Target, a TNase-like domain-containing protein: MYTYSVKVTRIVDGDTVDVDIDLGFGMSYRKQRVRMMGIDTPESRTRNLEEKFYGKASKAHLVEKLKDQKVKLVSHDKGKFGRILGELFIGDNPVSVNQQMIDEFHAVPYFGQSKDDTEQGHLWNKQALNEQGIIYQPK

Starting nanobody: QVQLVESGGGLVQVGGSLRLSCVVSGSVYRLYIMGWYRQAPGKRREMVADIYYNGRARYAGSVKGRFTISRDNAKKTSYLQMNNVKPEDTGVYYCRLVSFRDYWGQGTQVTVSS

A model of the two together, with the target as the first chain:
């Protein structure tokens, strides 16, 4: 595992960001895509309008969490298809953004388990978000 | 090596109480969710309760109001307080830890005598 200071350049989805990685010595590894390890968020780019709503909510939540923050990347492995698998941390907070997204109803744990298991977790998160006034209303 | 060790199982009379404990030993990187599942003979393993790192808990409908899950993050331990137990609560209770992978205990038997 390695820890890097990064600049978040784009929030792609609630569990995926693009970063520039500070390598030291004035050098940066630019445009690196990071998949947030161990979590899954609803898809923000889907024809399923309800899922899209909660995916956009997850994405917006991540945007707000990372806005104007000093972000560190802890990389665990070079992910499949050229993505970095990692955790994001803000400042000196020992709780990862990955964990916060789970605790705050915008992500579920994900490590390759069945679609049924993850859908149940997303359903439970939706119920919690509804209680907070974040509700998909068709039309 | 990560091990989950359940304790506190046994025989309990209908309407009684039992407290299960699960201790996580070894080098585990993250403790995202701790939980309890159960399996009766001839049935599928089912979720009983989950508890998130911040203390948020979820319960199966069949145990809501009767069971309480808690966790002690410093001790890497979860607890399941089982109150007003019923015959259908009989089964093997498994501790679960969700980290960057799924970890399971060996299970502890709970038998509710009628």
């Amino acid at each position: 595992m390695y820890t890097y200071s990064v600049k978040v350049t784009r929030i792609v989805d609630g569990d995926t960001v693009d970063v520039d990685i500070d390598l030291g010595f004035g050098m940066s590894y630019r445009k690196q895509r990071v998949r947030m390890m161990g979590i899954d968020t609803p898809e923000s780019r889907t024809r399923n309008l309800e899922e899209k709503f909660y995916g956009k909510a997850s994405k917006a939540h991540l945007v707000e969490k990372l806005k104007d923050q000093k972000v560190k990347l802890v990389s665990h492995d070079k992910g499949k298809f050229g993505r970095i698998l990692g955790e994001l941390f803000i400042g000196d907070n020992p709780v990862s953004v990955n964990q916060q997204m789970i605790d705050e109803f915008h992500a579920v744990p994900y490590f390759g388990q069945s679609k049924d298991d993850t859908e149940q977790g997303h359903l439970w998160n939706k119920q919690a978000l509804n209680e907070q006034g974040i509700i998909y209303q068709p039309k | 090596q990560v091990q989950l060790v359940e304790s506190g199982g046994g025989l309990v009379q209908v309407g009684g109480s039992l407290r299960l404990s699960c201790v996580v030993s070894g080098s585990v990187y993250r403790l995202y969710i701790m939980g309890w599942y159960r399996q009766a003979p001839g049935k599928r393993r089912e979720m009983v309760a989950d508890i998130y790192y911040n203390g948020r808990a979820r319960y199966a409908g069949s145990v809501k109001g009767r069971f309480t899950i808690s966790r002690d993050n410093a001790k890497k331990t979860s607890y399941l307080q089982m109150n007003n137990v019923k015959p259908e609560d009989t089964g093997v209770y498994y501790c679960r830890l969700v980290s960057f992978r799924d970890y399971w205990g060996q299970g502890t038997q709970v038998t509710v005598s009628s």

The site combined target helix residues, including Gln99, Ile102, Asp103 and Trp124, with the strand residue Glu87 and loop residues such as Met37, Pro109 and Phe111. Numbering is sequential along each chain, not an antibody scheme. All structures, and whether a mutation helped, hurt or left binding alone, were computed rather than measured. Each mutant was built on the best design so far, "the reference".

Y29F changed a CDR1 tyrosine that rested against target Met1 and His76. Our calculations indicated that it strongly favored complex formation, and it became the reference. The binder shifted, seating Phe29 against target Met37, Gly38, Glu87 and Phe111. Binder Leu31, Tyr52 and Arg56 picked up target Gln99, Pro109 and Trp124, respectively, while binder Tyr32 left Gln99 and Ile102, and Tyr52 left Ile102. Without its hydroxyl, the ring probably suited this largely nonpolar patch better.

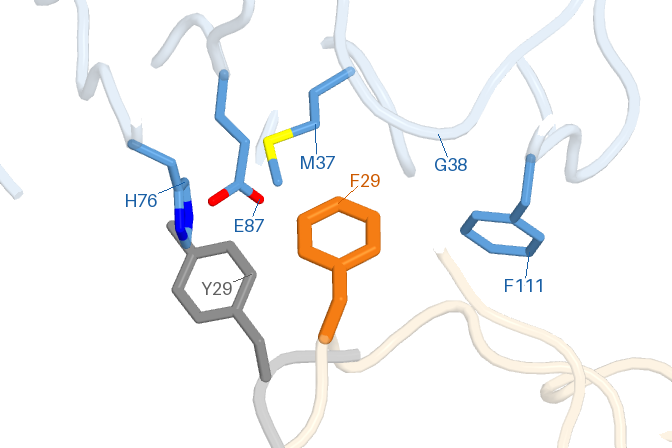
Y29F, with the old side chain gray, the new one orange, and target Met37, Gly38, His76, Glu87 and Phe111 blue. Dashes in these pictures mark polar contacts in a single prediction; the discussion ignores those that don't recur across predictions.

V98L lengthened a CDR3 valine that only grazed target Phe111. Our model estimated that it boosted binding, so it was kept. Leu98 packed against target Phe111 and Gln113, suggesting that the extra carbon bridged a gap.

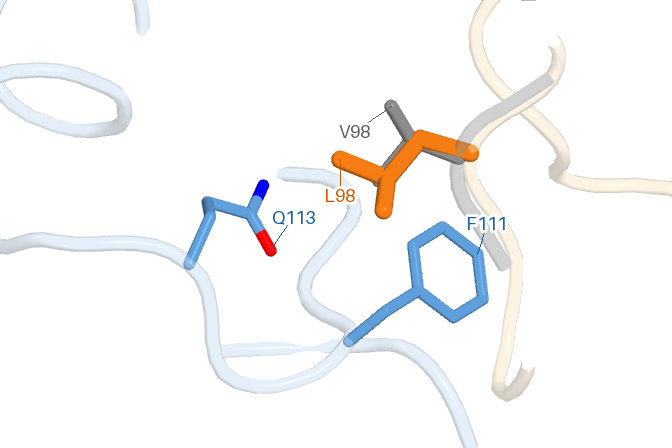
V98L beside target Phe111 and Gln113.

R56A trimmed a CDR2 arginine lying against target Trp124. The predicted effect was much weaker binding, and Arg56 stayed. The mutant could not be placed reliably on the target. A methyl group presumably could not replace the long side chain's contact with the indole.

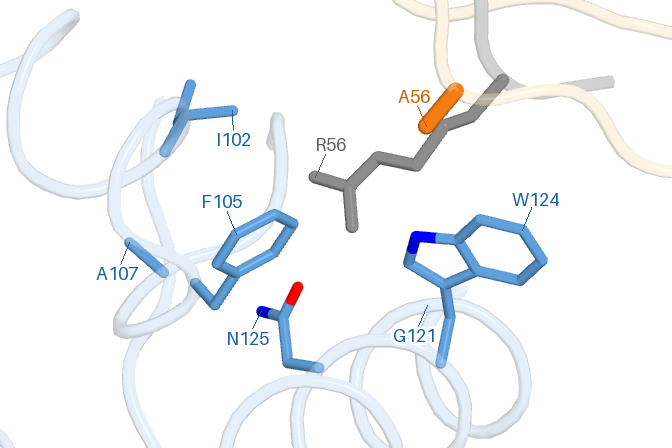
R56A with nearby target residues, including Ile102, Phe105 and Trp124.

R30L replaced the CDR1 arginine that formed a salt bridge with target Glu87. With it introduced, predicted affinity fell sharply. Leu30 only brushed target Gln99 and Ile102, and binder Ile33 and Leu98 both came off target Phe111. The charge pair probably helped hold the surrounding packing in place.

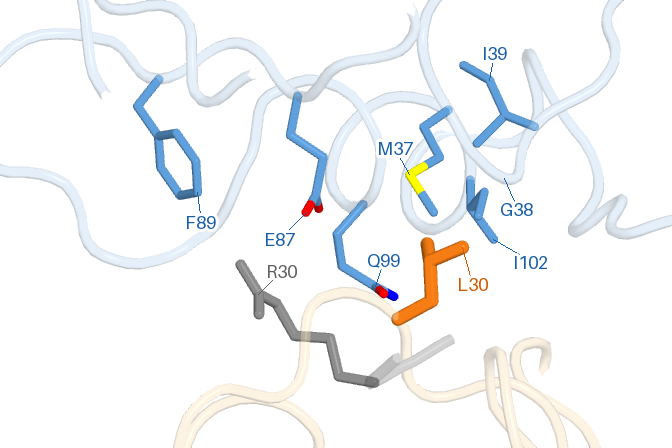
R30L among target residues including Glu87, Gln99 and Ile102.

A57F enlarged a CDR2 alanine in marginal contact with target Trp124. Carrying it, the binder was expected to attach far less firmly. Phe57 found no stable partner, and the binder moved. Its Tyr32 gained target Pro109, but its Leu31, Ile33 and Tyr52 lost target Gln99, Phe111 and Pro109, respectively. The ring may have been too bulky for the reference arrangement.

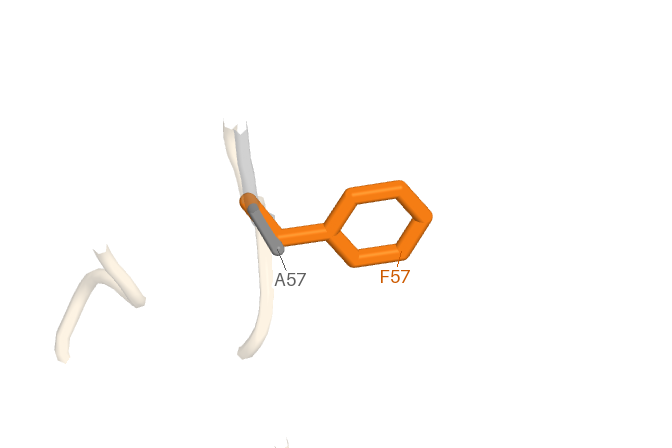
A57F, with no target residue close enough to be drawn.

Y52F removed the hydroxyl from a CDR2 tyrosine nestled against target Pro109, Gly121 and Trp124. The modelled interaction lost a great deal of strength against the reference. No dependable pose emerged. The hydroxyl seemed to matter, although the reference showed no hydrogen bond from it to the target that would explain why.

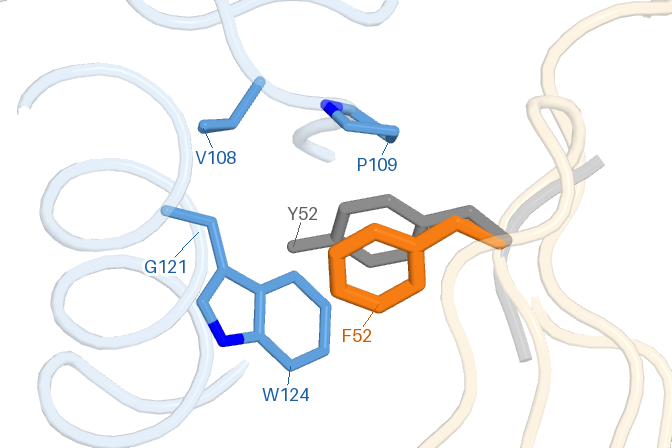
Y52F beside target Val108, Pro109, Gly121 and Trp124.

Y53M swapped out the next tyrosine, which contacted target Gln99, Ile102 and Pro109 and hydrogen-bonded to Asp103. Our calculations indicated that it strongly disfavored complex formation. The binder's placement became uncertain, plausibly because methionine offered neither a flat ring nor a donor for the carboxylate.

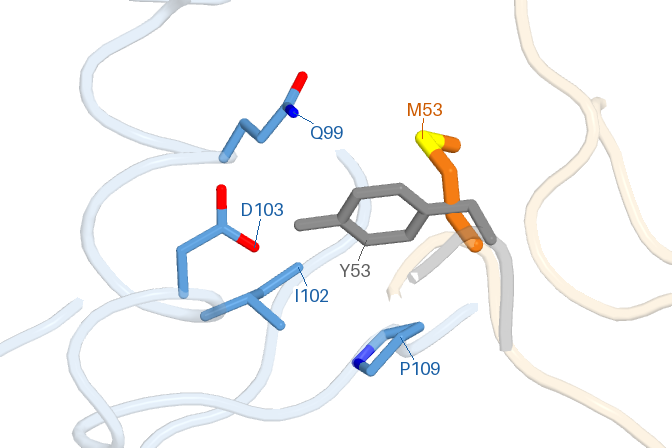
Y53M beside target Gln99, Ile102, Asp103 and Pro109.

F100L altered a CDR3 phenylalanine that sat on target Met37 and Phe111. Our model estimated that it left binding about the same, and the reference kept Phe100. Leu100 held both contacts, while binder Arg58 gained target Asp117 and binder Ile33 lost Phe111. Hydrophobic bulk apparently mattered more here than aromaticity.

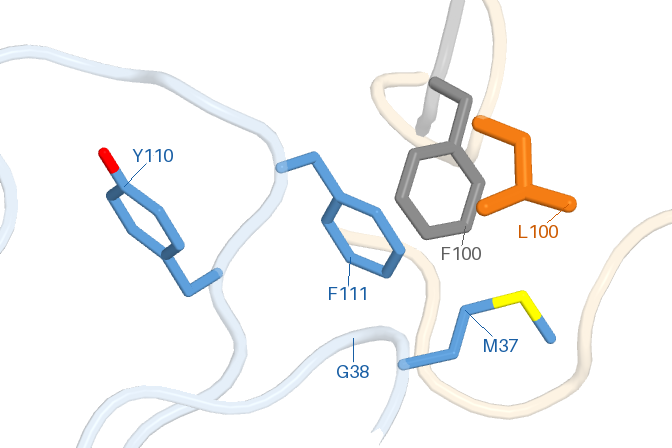
F100L beside target Met37, Gly38, Tyr110 and Phe111.

L98S put a small polar residue in place of the leucine touching target Phe111 and Gln113. The expected effect was weaker binding, so Leu98 remained. Ser98 made only glancing contact with Phe111, much as valine had, which supported the idea that this position needed nonpolar reach.

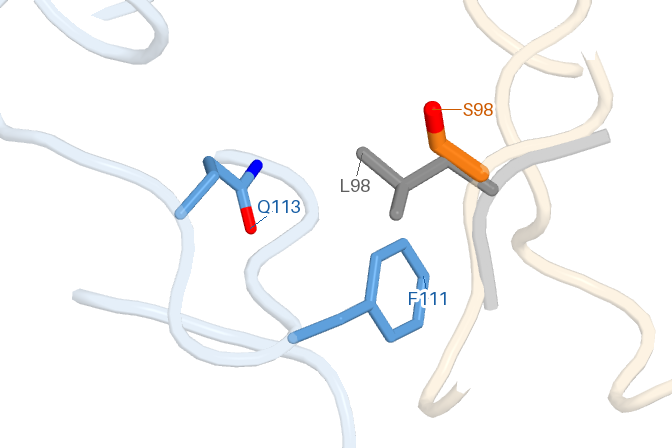
L98S beside target Phe111 and Gln113.

Y32F took the hydroxyl off a CDR1 tyrosine that just skimmed target Phe111. With it introduced, computed affinity fell. Phe32 nevertheless packed against target Gly38, Gln99, Ile102 and Pro109, so the contacts did not explain the decline.

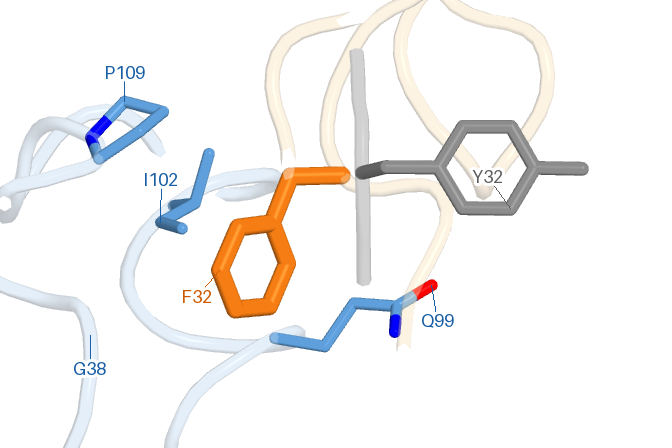
Y32F beside target Gly38, Gln99, Ile102 and Pro109.

R56W exchanged the arginine on target Trp124 for a large aromatic residue. Carrying it, the binder was predicted to hold on much less firmly. Trp56 settled against target Phe105 instead, and binder Tyr52 lost target Gly121 and Trp124. Taken with the alanine result, this suggested a need for arginine's flexible length or polar tip rather than mere size.

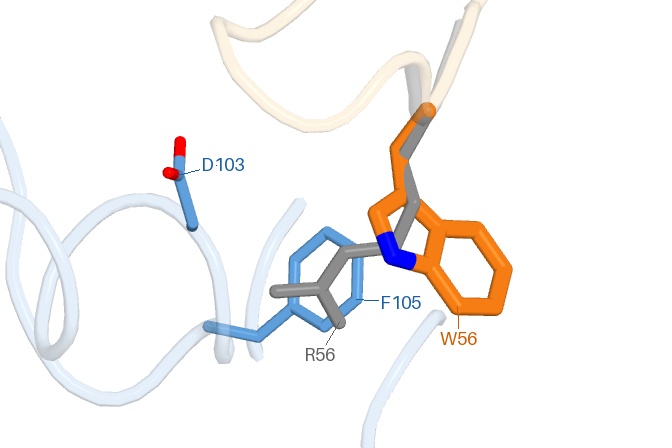
R56W beside target Asp103 and Phe105.

L31N introduced an amide where a CDR1 leucine leaned on target Gln99. The modelled interaction was far weaker than the reference's. Asn31 kept that contact and added a hydrogen bond to Gln99, but binder Tyr53 lost its packing there. The new bond perhaps failed to repay the cost of taking water off the amide and disturbing Tyr53.

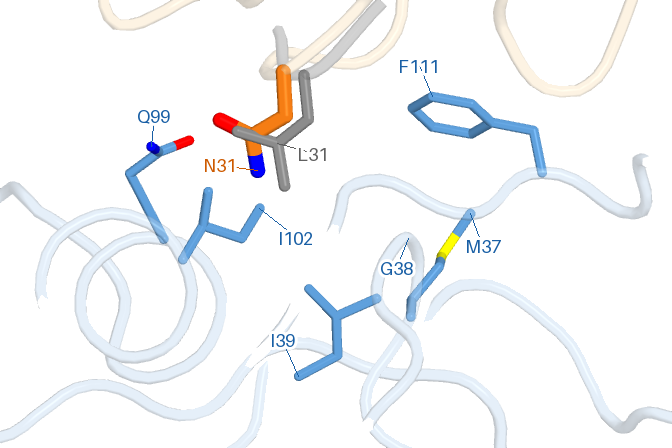
L31N among target residues including Gln99, Ile102 and Phe111.

S99I placed a branched hydrophobic residue at a CDR3 serine that scarcely reached target Phe111. Our calculations indicated that it heavily disfavored complex formation. There was no trustworthy pose to inspect, though isoleucine might have crowded or reshaped the loop between binder Leu98 and Phe100.

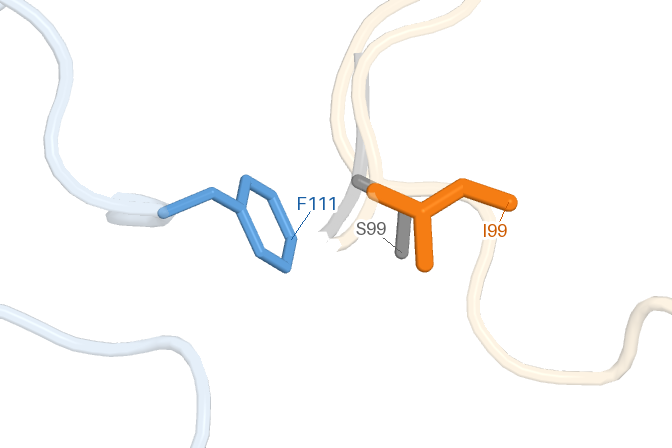
S99I beside target Phe111.

N54Y enlarged a CDR2 asparagine in light contact with target Ile102 and Asp103. Our model estimated that it greatly diminished binding. The complex had no well-defined arrangement, possibly because there was too little room for a ring beside that helix.

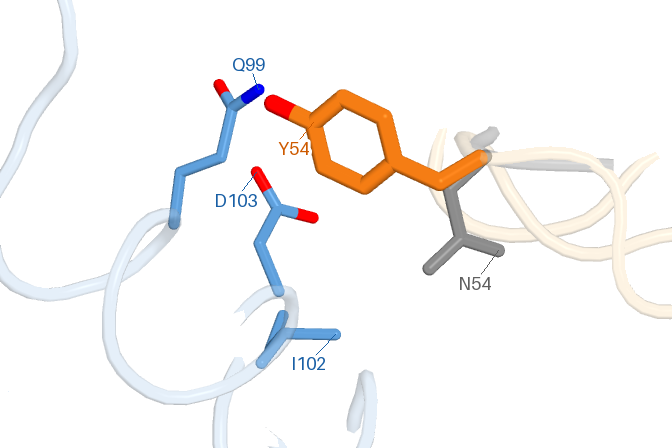
N54Y beside target Gln99, Ile102 and Asp103.

Y52L substituted an aliphatic side chain for the tyrosine on target Pro109, Gly121 and Trp124. The predicted effect was far weaker binding. Leu52 made no consistent target contact, and binder Leu98 lost target Gln113. Since phenylalanine had also fared badly, hydrophobicity alone seemed insufficient at this position.

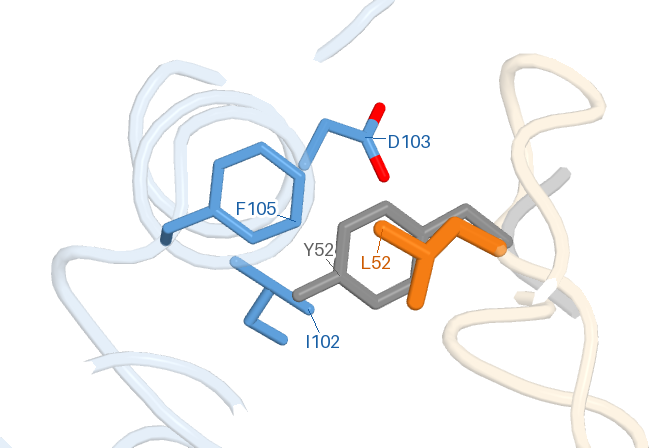
Y52L with target Ile102, Asp103 and Phe105.

R58F replaced a CDR2 arginine that formed a salt bridge with target Asp117 and lay against Trp124. With it introduced, predicted affinity rose, and this mutant became the reference. Phe58 packed along target Gln120, Gly121 and Trp124. Binder Asn54 gained a hydrogen bond to target Asp103, and binder Arg56 gained bonds to the backbone of Ile102 and Asp103. These gains and the ring's fit on the helix apparently outweighed losing the salt bridge, binder Tyr52's contact with Trp124 and binder Leu98's with Phe111.

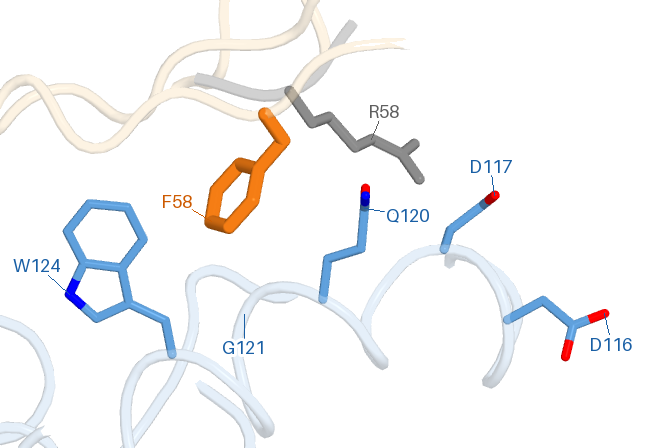
R58F beside target Asp116, Asp117, Gln120, Gly121 and Trp124.

I33L moved the branch point of a CDR1 isoleucine resting on target Pro109 and Phe111. Carrying it, the binder was expected to attach far less firmly. No convincing pose was found. As the two residues are isomers, the cause was probably side-chain shape or backbone preference.

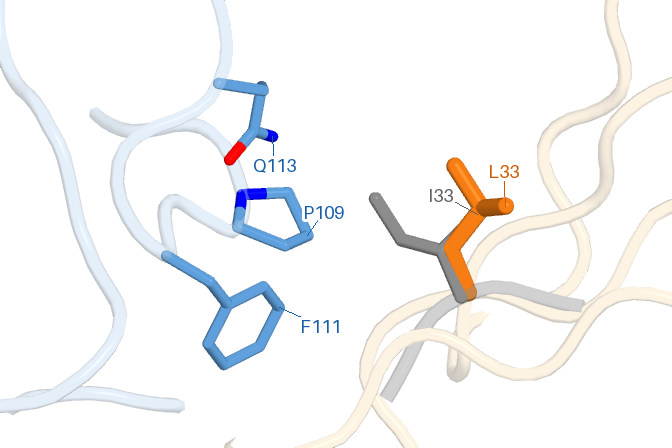
I33L beside target Pro109, Phe111 and Gln113.

Y59F removed the hydroxyl from a CDR2 tyrosine that grazed target Gln120. The modelled interaction kept roughly the strength of the reference, and the mutation was not adopted. Phe59 touched Gln120 just as lightly, consistent with a peripheral position.

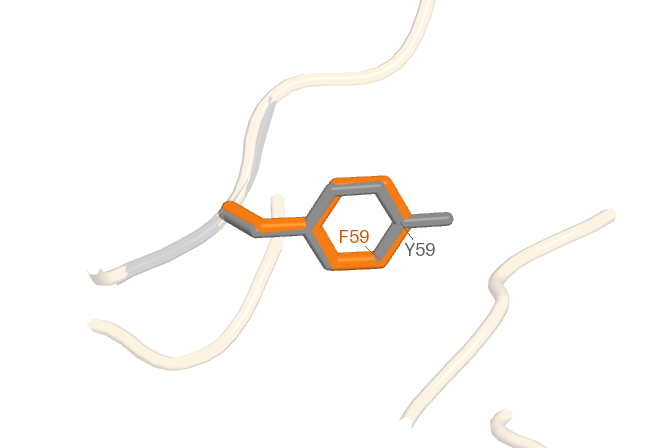
Y59F, with no target residue near enough to be shown.

The best design overall was Y29F/R58F/V98L, which had a confidently modelled interface and was predicted to bind far better than the starting nanobody.

Its sequence: QVQLVESGGGLVQVGGSLRLSCVVSGSVFRLYIMGWYRQAPGKRREMVADIYYNGRAFYAGSVKGRFTISRDNAKKTSYLQMNNVKPEDTGVYYCRLLSFRDYWGQGTQVTVSS

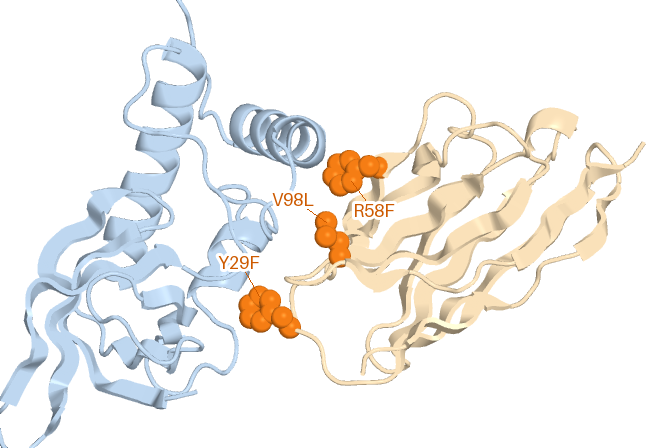
The final complex, with the target pale blue, the binder pale orange and the Y29F/R58F/V98L side chains as orange spheres.

For this target, the predictions favored well-fitted nonpolar side chains: binder Phe29 on target Met37 and Phe111, with Phe or Leu at position 100 on the same patch; binder Ile33 on target Pro109 and Phe111; binder Leu31 and Leu98 on target Gln99 and Gln113, respectively; and binder Phe58 along the helix bearing target Trp124. They also favored keeping binder Arg30 paired with target Glu87, binder Tyr52 on target Pro109 and Gly121, and the hydrogen-bonding binder residues Tyr53, Asn54 and Arg56 around target Asp103.

They disfavored added bulk at binder positions 54, 57 and 99, polar replacements at 31 and 98, loss of the hydroxyl at 32 or 52, and even leucine at 33. Neither an extra contact nor a conservative swap guaranteed a good result, and salt bridges had to be judged individually: replacing the one to target Glu87 was costly, whereas the one to Asp117 could be traded for aromatic packing with a predicted gain.